# Changing an antibody Fv against a DUF2845 domain-containing protein

The target is a DUF2845 domain-containing protein from Pseudomonadaceae.

Target sequence: MQLTRNAVTLLVTAVLAVINTSAYASMRCSNGIISEGDSTLVVLDKCGEPASSQTIPPVIGANGLPQNNSVTIENWVYGPDNGASRYLKFIDGKLVKIETRR

Starting Fv, numbered sequentially along each chain: VH: EVQLVESGGGLVQPGGSLRLSCAASGFTFSIYRMNWVRQAPGKGLEWVGQIMNKGNGYTTHYAESVKGRFTISRDDSKNSLYLQMNSLKTEDTAVYYCARLGLSERFPAYWGQGTTVTVSS VL: DIVMTQTPLSLSVTPGQPASISCKSSQSLEDEDFNPKLNWVLQKPGQSPQRLIYEVSNRDSGVPDRFSGSGSGTDFTLKISRVEAEDVGVYYCMQYLKLYTFGQGTKLEIK

Every structure here, and every verdict on whether a change helps binding, is computed rather than measured.

## Mutant 1

We begin with tyrosine in place of heavy-chain Arg33, in CDR-H1. The arginine forms a salt bridge and a backbone hydrogen bond with target Glu49, and also bonds to the backbone of target Pro50.

The call is that predicted binding is sharply down, so the starting design stays. No reliable pose emerges, but a bulky ring may fit poorly against this polar stretch.

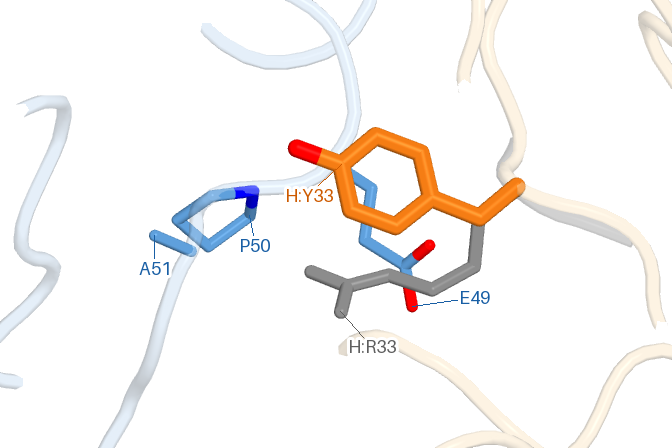
Tyrosine (orange) in place of heavy-chain Arg33 (gray), overlaid on the earlier pose, with target Glu49, Pro50 and Ala51 in blue. These views use one predicted model apiece and draw its polar contacts as dashes; the text counts only contacts that most of the models share.

## Mutant 2

Next comes leucine in place of heavy-chain Arg33, the partner of target Glu49 and Pro50, with tyrosine in place of heavy-chain Ser104, which grazes target Ser53 and Thr55 from CDR-H3.

With these tried, modelled binding drops steeply. The complex is too uncertain to read. Leucine's side chain cannot hydrogen-bond and tyrosine adds bulk, so either could be responsible.

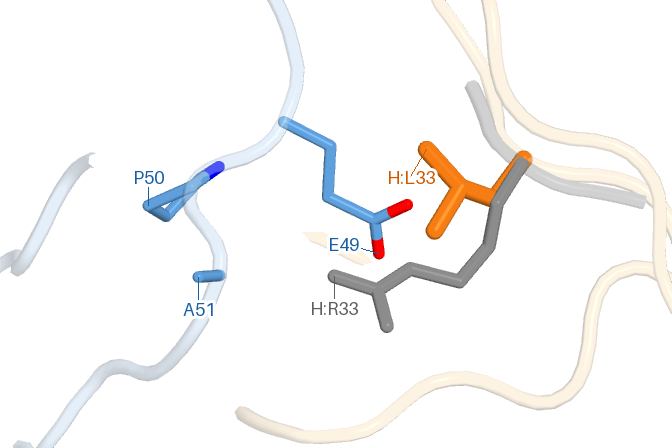
Leucine in place of heavy-chain Arg33, overlaid on the earlier pose, with target Glu49, Pro50 and Ala51.

## Mutant 3

This mutant has alanine in place of heavy-chain Arg106 and asparagine in place of light-chain Lys37. The CDR-H3 arginine lies against target Thr40 and Trp76, hydrogen-bonds to that threonine and pairs with target Glu74. The CDR-L1 lysine bonds to the backbone of target Ser53.

The thing to know about this pair is that it weakens the predicted interaction. There is no dependable pose. Losing the salt bridge is a plausible cost, though the changes cannot be separated.

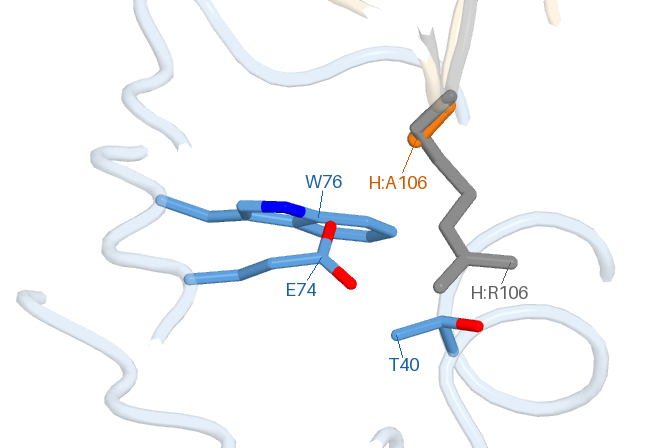
Alanine in place of heavy-chain Arg106, with target Thr40, Glu74 and Trp76.

## Mutant 4

Now we have asparagine in place of heavy-chain Arg33 and serine in place of heavy-chain Asn53. The arginine engages target Glu49 and Pro50, while the old asparagine, in CDR-H2, bonds to that glutamate's backbone.

Here the call is that predicted binding is up, making this the best design so far. Heavy-chain Asn33 hydrogen-bonds with target Glu49, and the new serine only brushes target Cys47 through Glu49. Heavy-chain Lys54, Gly55 and Asn56 gain contacts with target Asn31, Ser30 and Cys47, respectively, while light-chain Lys37 loses its bond to target Ser53. The shorter side chains probably let CDR-H2 settle closer, outweighing the lost salt bridge.

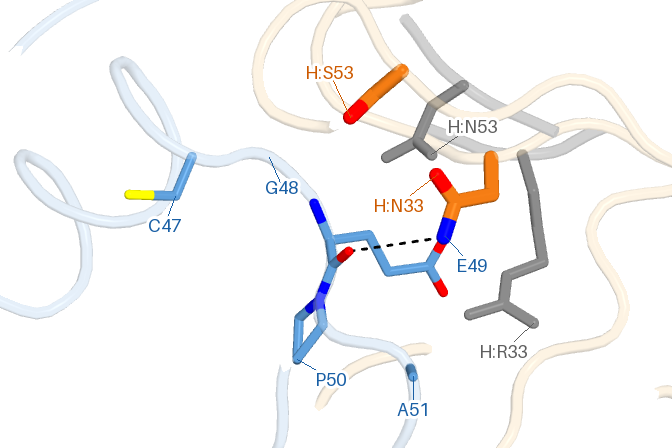
Asparagine and serine in place of heavy-chain Arg33 and Asn53, with target Cys47 through Ala51.

## Mutant 5

On that background comes asparagine in place of heavy-chain Tyr32, a CDR-H1 residue resting against target Glu49.

Modelled binding holds about steady, and the change is not kept. The asparagine scarcely reaches the glutamate, which suggests that the ring's packing is dispensable.

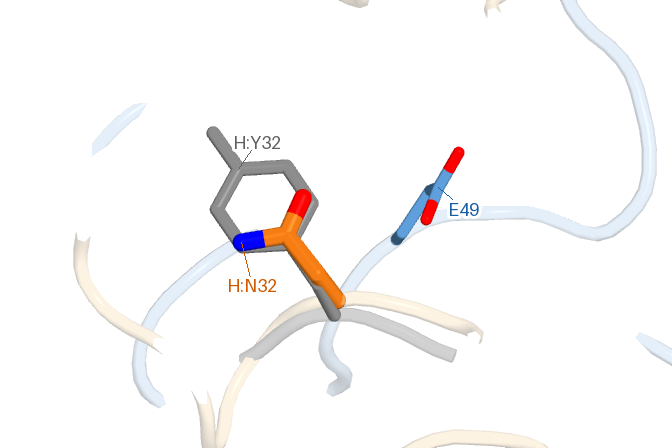
Asparagine in place of heavy-chain Tyr32, with target Glu49.

## Mutant 6

In CDR-H2, leucine goes in place of heavy-chain Gly55 and glutamine in place of heavy-chain Asn56. The glycine bonds backbone to backbone with target Ser30. The asparagine bonds to the backbones of target Cys47 and Glu49 and touches target Tyr78.

What matters is that the pair weakens the computed interaction. Leucine packs against target Ser30, Asn31, Cys47 and Gly48, but glutamine keeps only the tyrosine contact. Heavy-chain Lys54 leaves target Asn31, and heavy-chain Gly57 loses its bond to target Ser30. Extra packing apparently cannot replace well-placed hydrogen bonds.

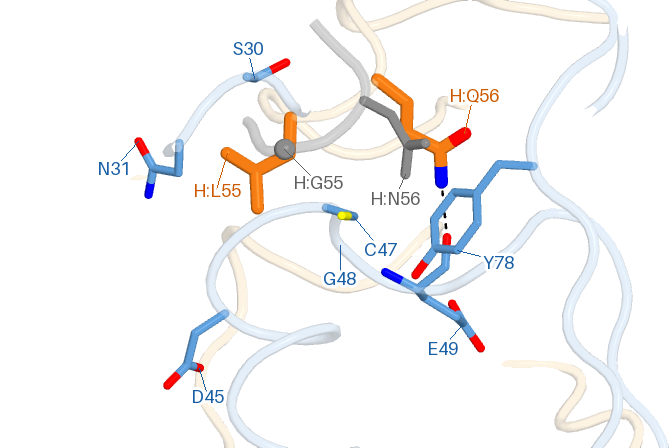
Leucine and glutamine in place of heavy-chain Gly55 and Asn56, with target Ser30, Asn31, Cys47, Glu49 and Tyr78.

## Mutant 7

Here we have threonine in place of heavy-chain Ile31 and glutamate in place of heavy-chain Gly55. The CDR-H1 isoleucine touches target Leu44 and shares a backbone hydrogen bond with target Glu49, as the glycine does with target Ser30.

The prediction puts binding far down, with no trustworthy pose. A hydroxyl beside a leucine could be costly, as could a charged side chain in a close-fitting loop.

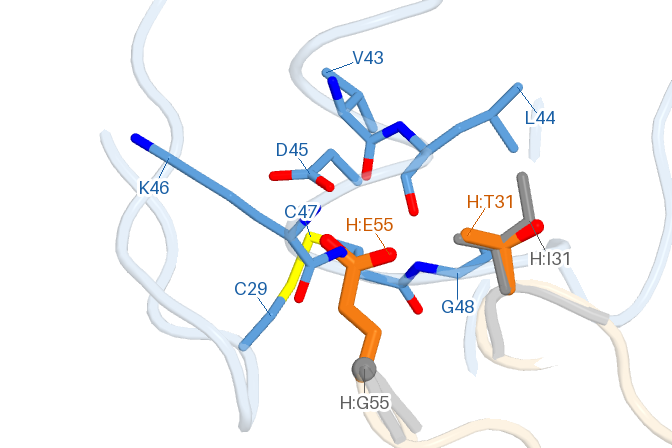
Threonine and glutamate in place of heavy-chain Ile31 and Gly55, overlaid on the earlier pose, with target Cys29 and Val43 through Gly48.

## Mutant 8

The change is glycine in place of heavy-chain Ser104, which hydrogen-bonds to target Ser53 in the best design so far.

With glycine tried, modelled binding drops. The position has no stable target contact. Heavy-chain Leu103 gains packing against target Glu49 and Pro50, but CDR-H2 loses contacts with target Ser30 and Asn31. A more flexible CDR-H3 may seat the antibody differently.

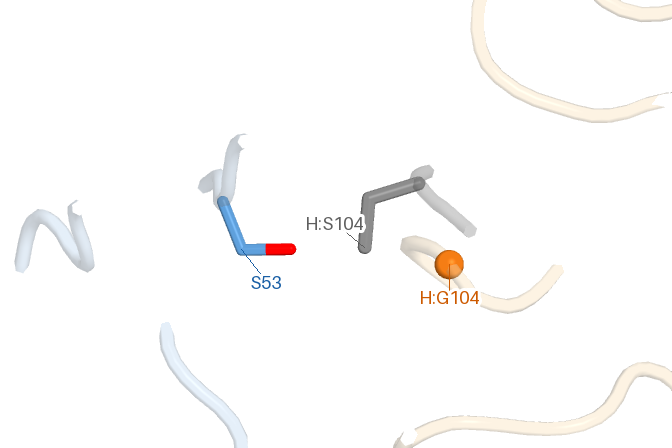
Glycine in place of heavy-chain Ser104, with target Ser53.

## Mutant 9

Next is histidine in place of heavy-chain Arg106, which lies against target Thr40 and Trp76 and forms the salt bridge with target Glu74.

The thing to know about histidine here is that it greatly weakens the predicted interaction. The pose is unresolved, but a shorter, mostly neutral side chain probably cannot reproduce arginine's pairing with the glutamate.

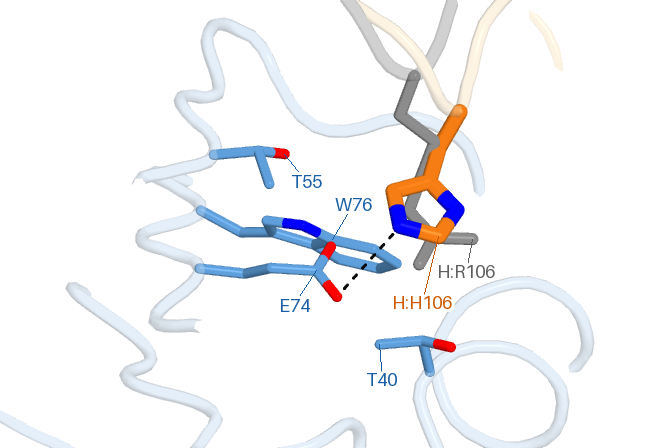
Histidine in place of heavy-chain Arg106, with target Thr40, Thr55, Glu74 and Trp76.

## Mutant 10

One residue along, leucine goes in place of heavy-chain Phe107, which sits among target Leu44, Glu49, Pro50, Ser53 and Trp76.

The call for leucine is that predicted binding is sharply down. Of those partners it keeps only target Leu44 and Glu49. CDR-H2 gains some packing, but loses target Asn31 and its hydrogen bonds from heavy-chain Gly55 to target Ser30 and from heavy-chain Asn56 to target Cys47. The ring seems both to fill this site and to position the antibody.

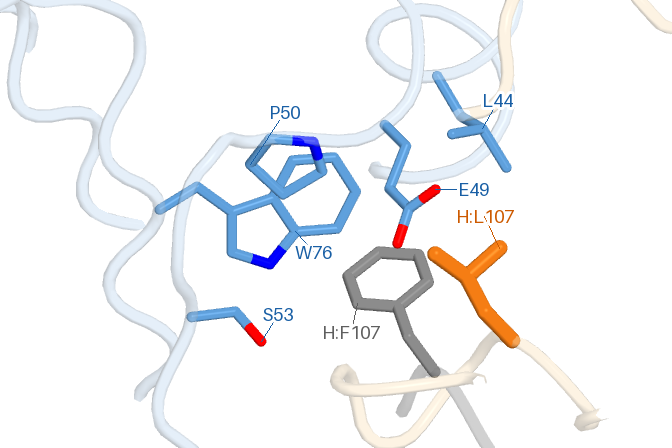
Leucine in place of heavy-chain Phe107, with target Leu44, Glu49, Pro50, Ser53 and Trp76.

## Mutant 11

This mutant carries asparagine in place of heavy-chain Ser104, the hydrogen-bond partner of target Ser53.

Binding drops steeply in the model. Asparagine bonds to target Ser53 and Thr55, yet heavy-chain Lys54, Gly55 and Asn56 lose the contacts gained in mutant 4. My reading is that accommodating the larger side chain pulls CDR-H2 out of register.

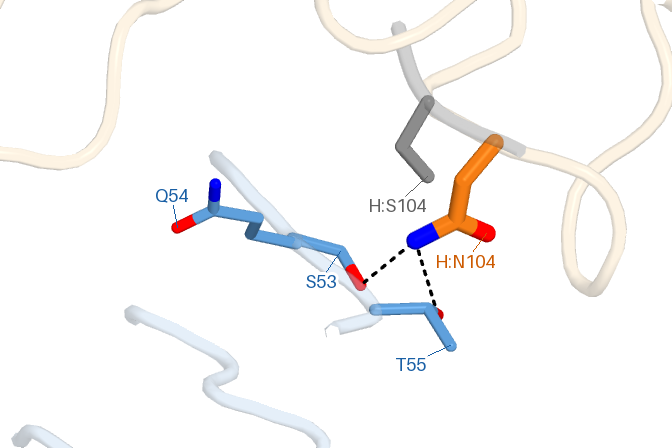
Asparagine in place of heavy-chain Ser104, with target Ser53, Gln54 and Thr55.

## Mutant 12

Now take tyrosine in place of heavy-chain Phe107, whose ring meets the patch around target Leu44, Pro50 and Trp76.

The main point is that this greatly weakens the computed interaction. No convincing pose results. The added hydroxyl may not fit, or may be buried without a partner.

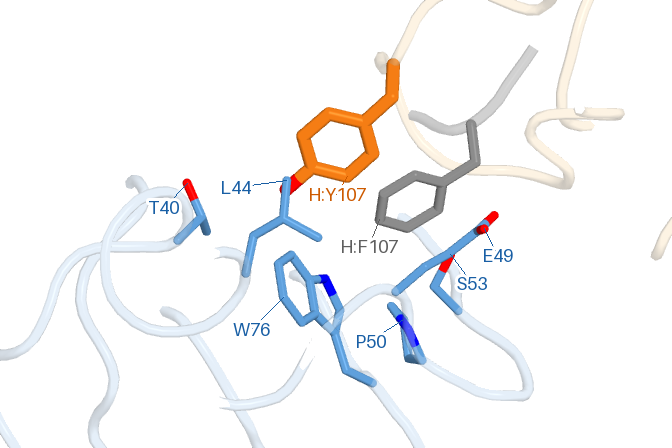
Tyrosine in place of heavy-chain Phe107, with target Thr40, Leu44, Pro50 and Trp76.

## Mutant 13

Leucine in place of heavy-chain Phe107 is paired with glutamine in place of light-chain Lys37. The ring covers the patch around target Pro50 and Trp76, and the lysine now rests on target Ser52.

The call is that predicted binding is far down, and the pose is uncertain. Leucine alone was already costly, and glutamine evidently does not rescue it.

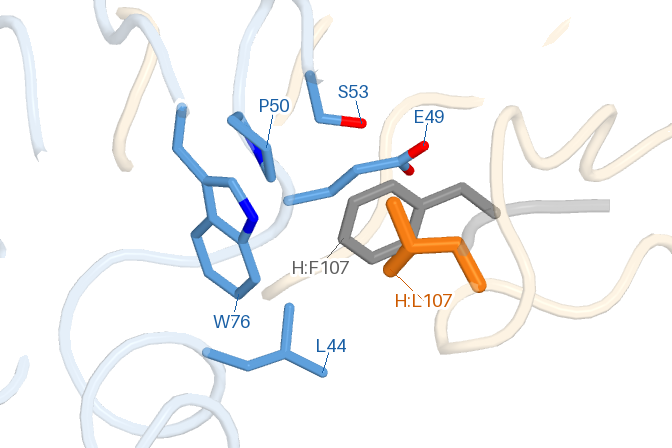
Leucine in place of heavy-chain Phe107, with target Leu44, Glu49, Pro50, Ser53 and Trp76.

## Mutant 14

The change is valine in place of heavy-chain Ile31, which touches target Leu44 and bonds backbone to backbone with target Glu49.

With valine tried, modelled binding rises, and this becomes the best design so far. Valine makes the same contacts, so they do not explain the gain. Its smaller branched side chain may simply fit more comfortably.

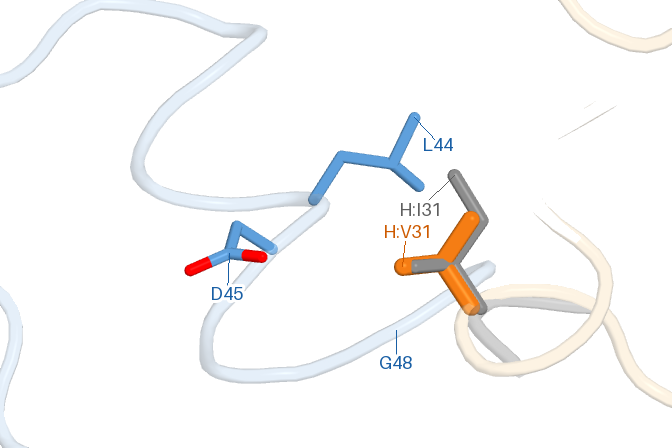
Valine in place of heavy-chain Ile31, with target Leu44, Asp45 and Gly48.

## Mutant 15

Next come tryptophan in place of heavy-chain Gly55 and lysine in place of heavy-chain Leu103. The glycine bonds to the backbone of target Ser30, and the CDR-H3 leucine lies along target Pro50, Ala51 and Ser52.

The thing to know is that these greatly weaken the predicted interaction. The pose shifts: tryptophan engages target Cys29, Ser30 and Gly79, lysine bonds to the backbone of target Ala51, and heavy-chain Val31 leaves target Leu44. Added bulk, lost hydrophobic packing or both could displace the antibody.

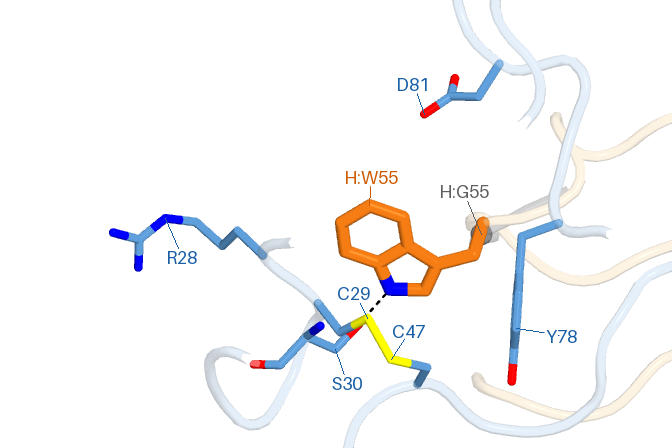
Tryptophan in place of heavy-chain Gly55, with the earlier binder overlaid on the new pose, near target Cys29, Ser30, Cys47 and Tyr78.

## Mutant 16

In CDR-L1, proline goes in place of light-chain Asp33, which forms a salt bridge with target Arg101.

The call for proline is that predicted binding is up, and this is now the best design so far. Proline only skims target Gln54 and Tyr87, but target Ser52 gains a hydrogen bond from light-chain Asp31 and packing from light-chain Phe34. Heavy-chain Asn33 loses its bond to the backbone of target Glu49, and heavy-chain Ser104 its bond to target Ser53. Proline may stiffen the loop in a shape that presents its neighbours better.

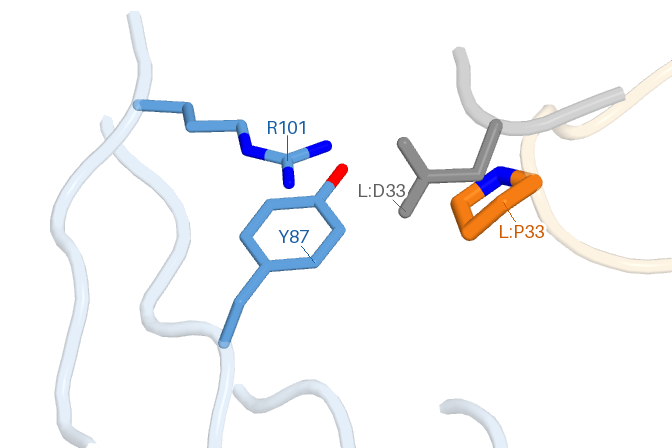
Proline in place of light-chain Asp33, with target Tyr87 and Arg101.

## Mutant 17

Here is histidine in place of heavy-chain Tyr32, which still leans on target Glu49.

Modelled binding drops. Histidine hydrogen-bonds to the glutamate, and the backbone of light-chain Pro33 to target Gln54, but heavy-chain Leu103 comes away from target Ala51 and Ser52. Since asparagine was tolerated here, that disturbance is a likelier cause than the missing tyrosine.

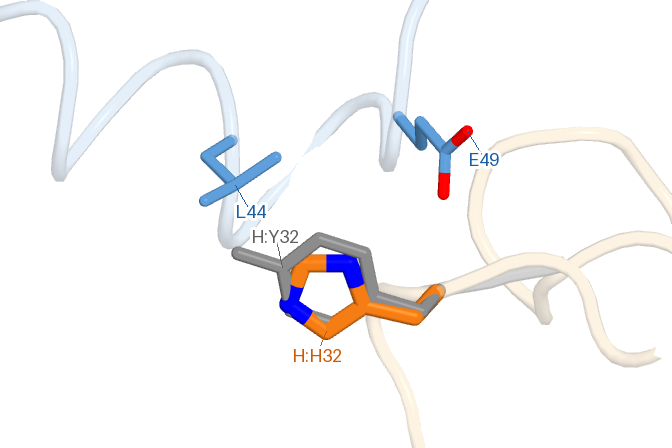
Histidine in place of heavy-chain Tyr32, with target Leu44 and Glu49.

## Mutant 18

Asparagine in place of heavy-chain Ser53 restores the starting residue. The serine makes only glancing contact with target Cys47, Gly48 and Glu49.

What to know about this reversal is that it greatly weakens the predicted interaction. Asparagine regains its bond to the backbone of target Glu49, but the CDR-H2 contacts gained in mutant 4 disappear. Serine therefore matters in this background, probably because it leaves the loop room to approach.

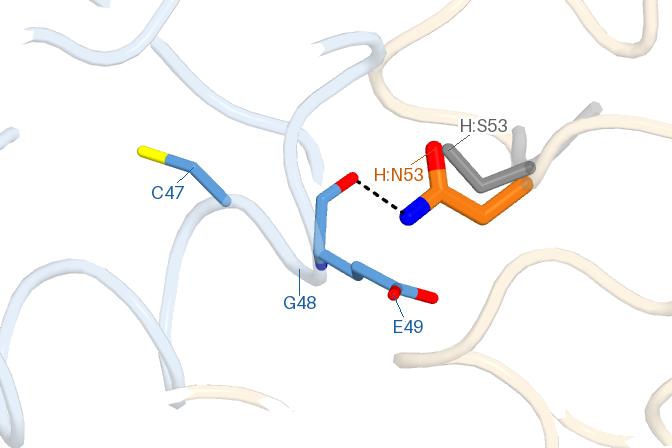
Asparagine in place of heavy-chain Ser53, with the earlier binder overlaid on the new pose, near target Cys47, Gly48 and Glu49.

## What the target wants

The best design overall is mutant 16, carrying heavy-chain Val31, Asn33 and Ser53 and light-chain Pro33. It is predicted to bind far better than the start, with a confidently modelled interface.

Final sequence: VH: EVQLVESGGGLVQPGGSLRLSCAASGFTFSVYNMNWVRQAPGKGLEWVGQIMSKGNGYTTHYAESVKGRFTISRDDSKNSLYLQMNSLKTEDTAVYYCARLGLSERFPAYWGQGTTVTVSS VL: DIVMTQTPLSLSVTPGQPASISCKSSQSLEDEPFNPKLNWVLQKPGQSPQRLIYEVSNRDSGVPDRFSGSGSGTDFTLKISRVEAEDVGVYYCMQYLKLYTFGQGTKLEIK

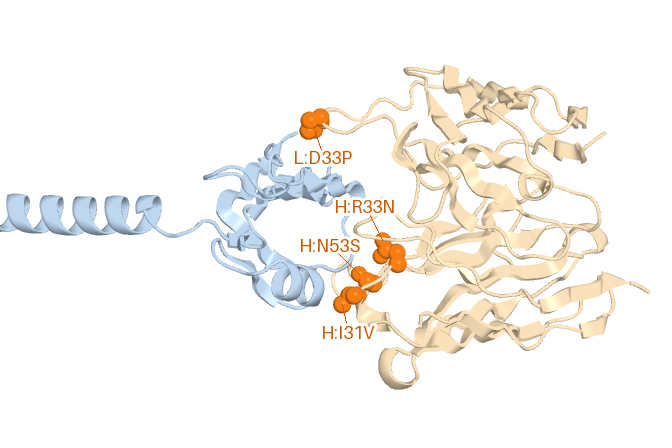
The whole final complex, with the target pale blue, the binder pale orange and side chains that differ from the start as orange spheres.

The predictions favor a binder that fits closely along the backbone of target Cys47 through Glu49 and reaches target Ser30. In the heavy chain, that means a compact hydrophobic residue at 31 against target Leu44, asparagine at 33 paired with a small serine at 53, and an undisturbed run from Lys54 to Gly57, although changes within that run were tested only in pairs.

In CDR-H3, they favor the plain aromatic ring of heavy-chain Phe107 against target Leu44, Pro50 and Trp76, and the long, positive heavy-chain Arg106 beside target Glu74. Heavy-chain Ser104 fares better than a smaller or larger residue, and heavy-chain Leu103 supplies packing along target Pro50 through Ser52. In the light chain, they favor proline at 33, with Asp31, Phe34 and Lys37 gathered around target Ser52.

The predictions argue against adding bulk to CDR-H2, altering the phenylalanine ring or shortening the CDR-H3 arginine. They also discourage gaining a local hydrogen bond at the expense of how the neighbouring loops sit on the target.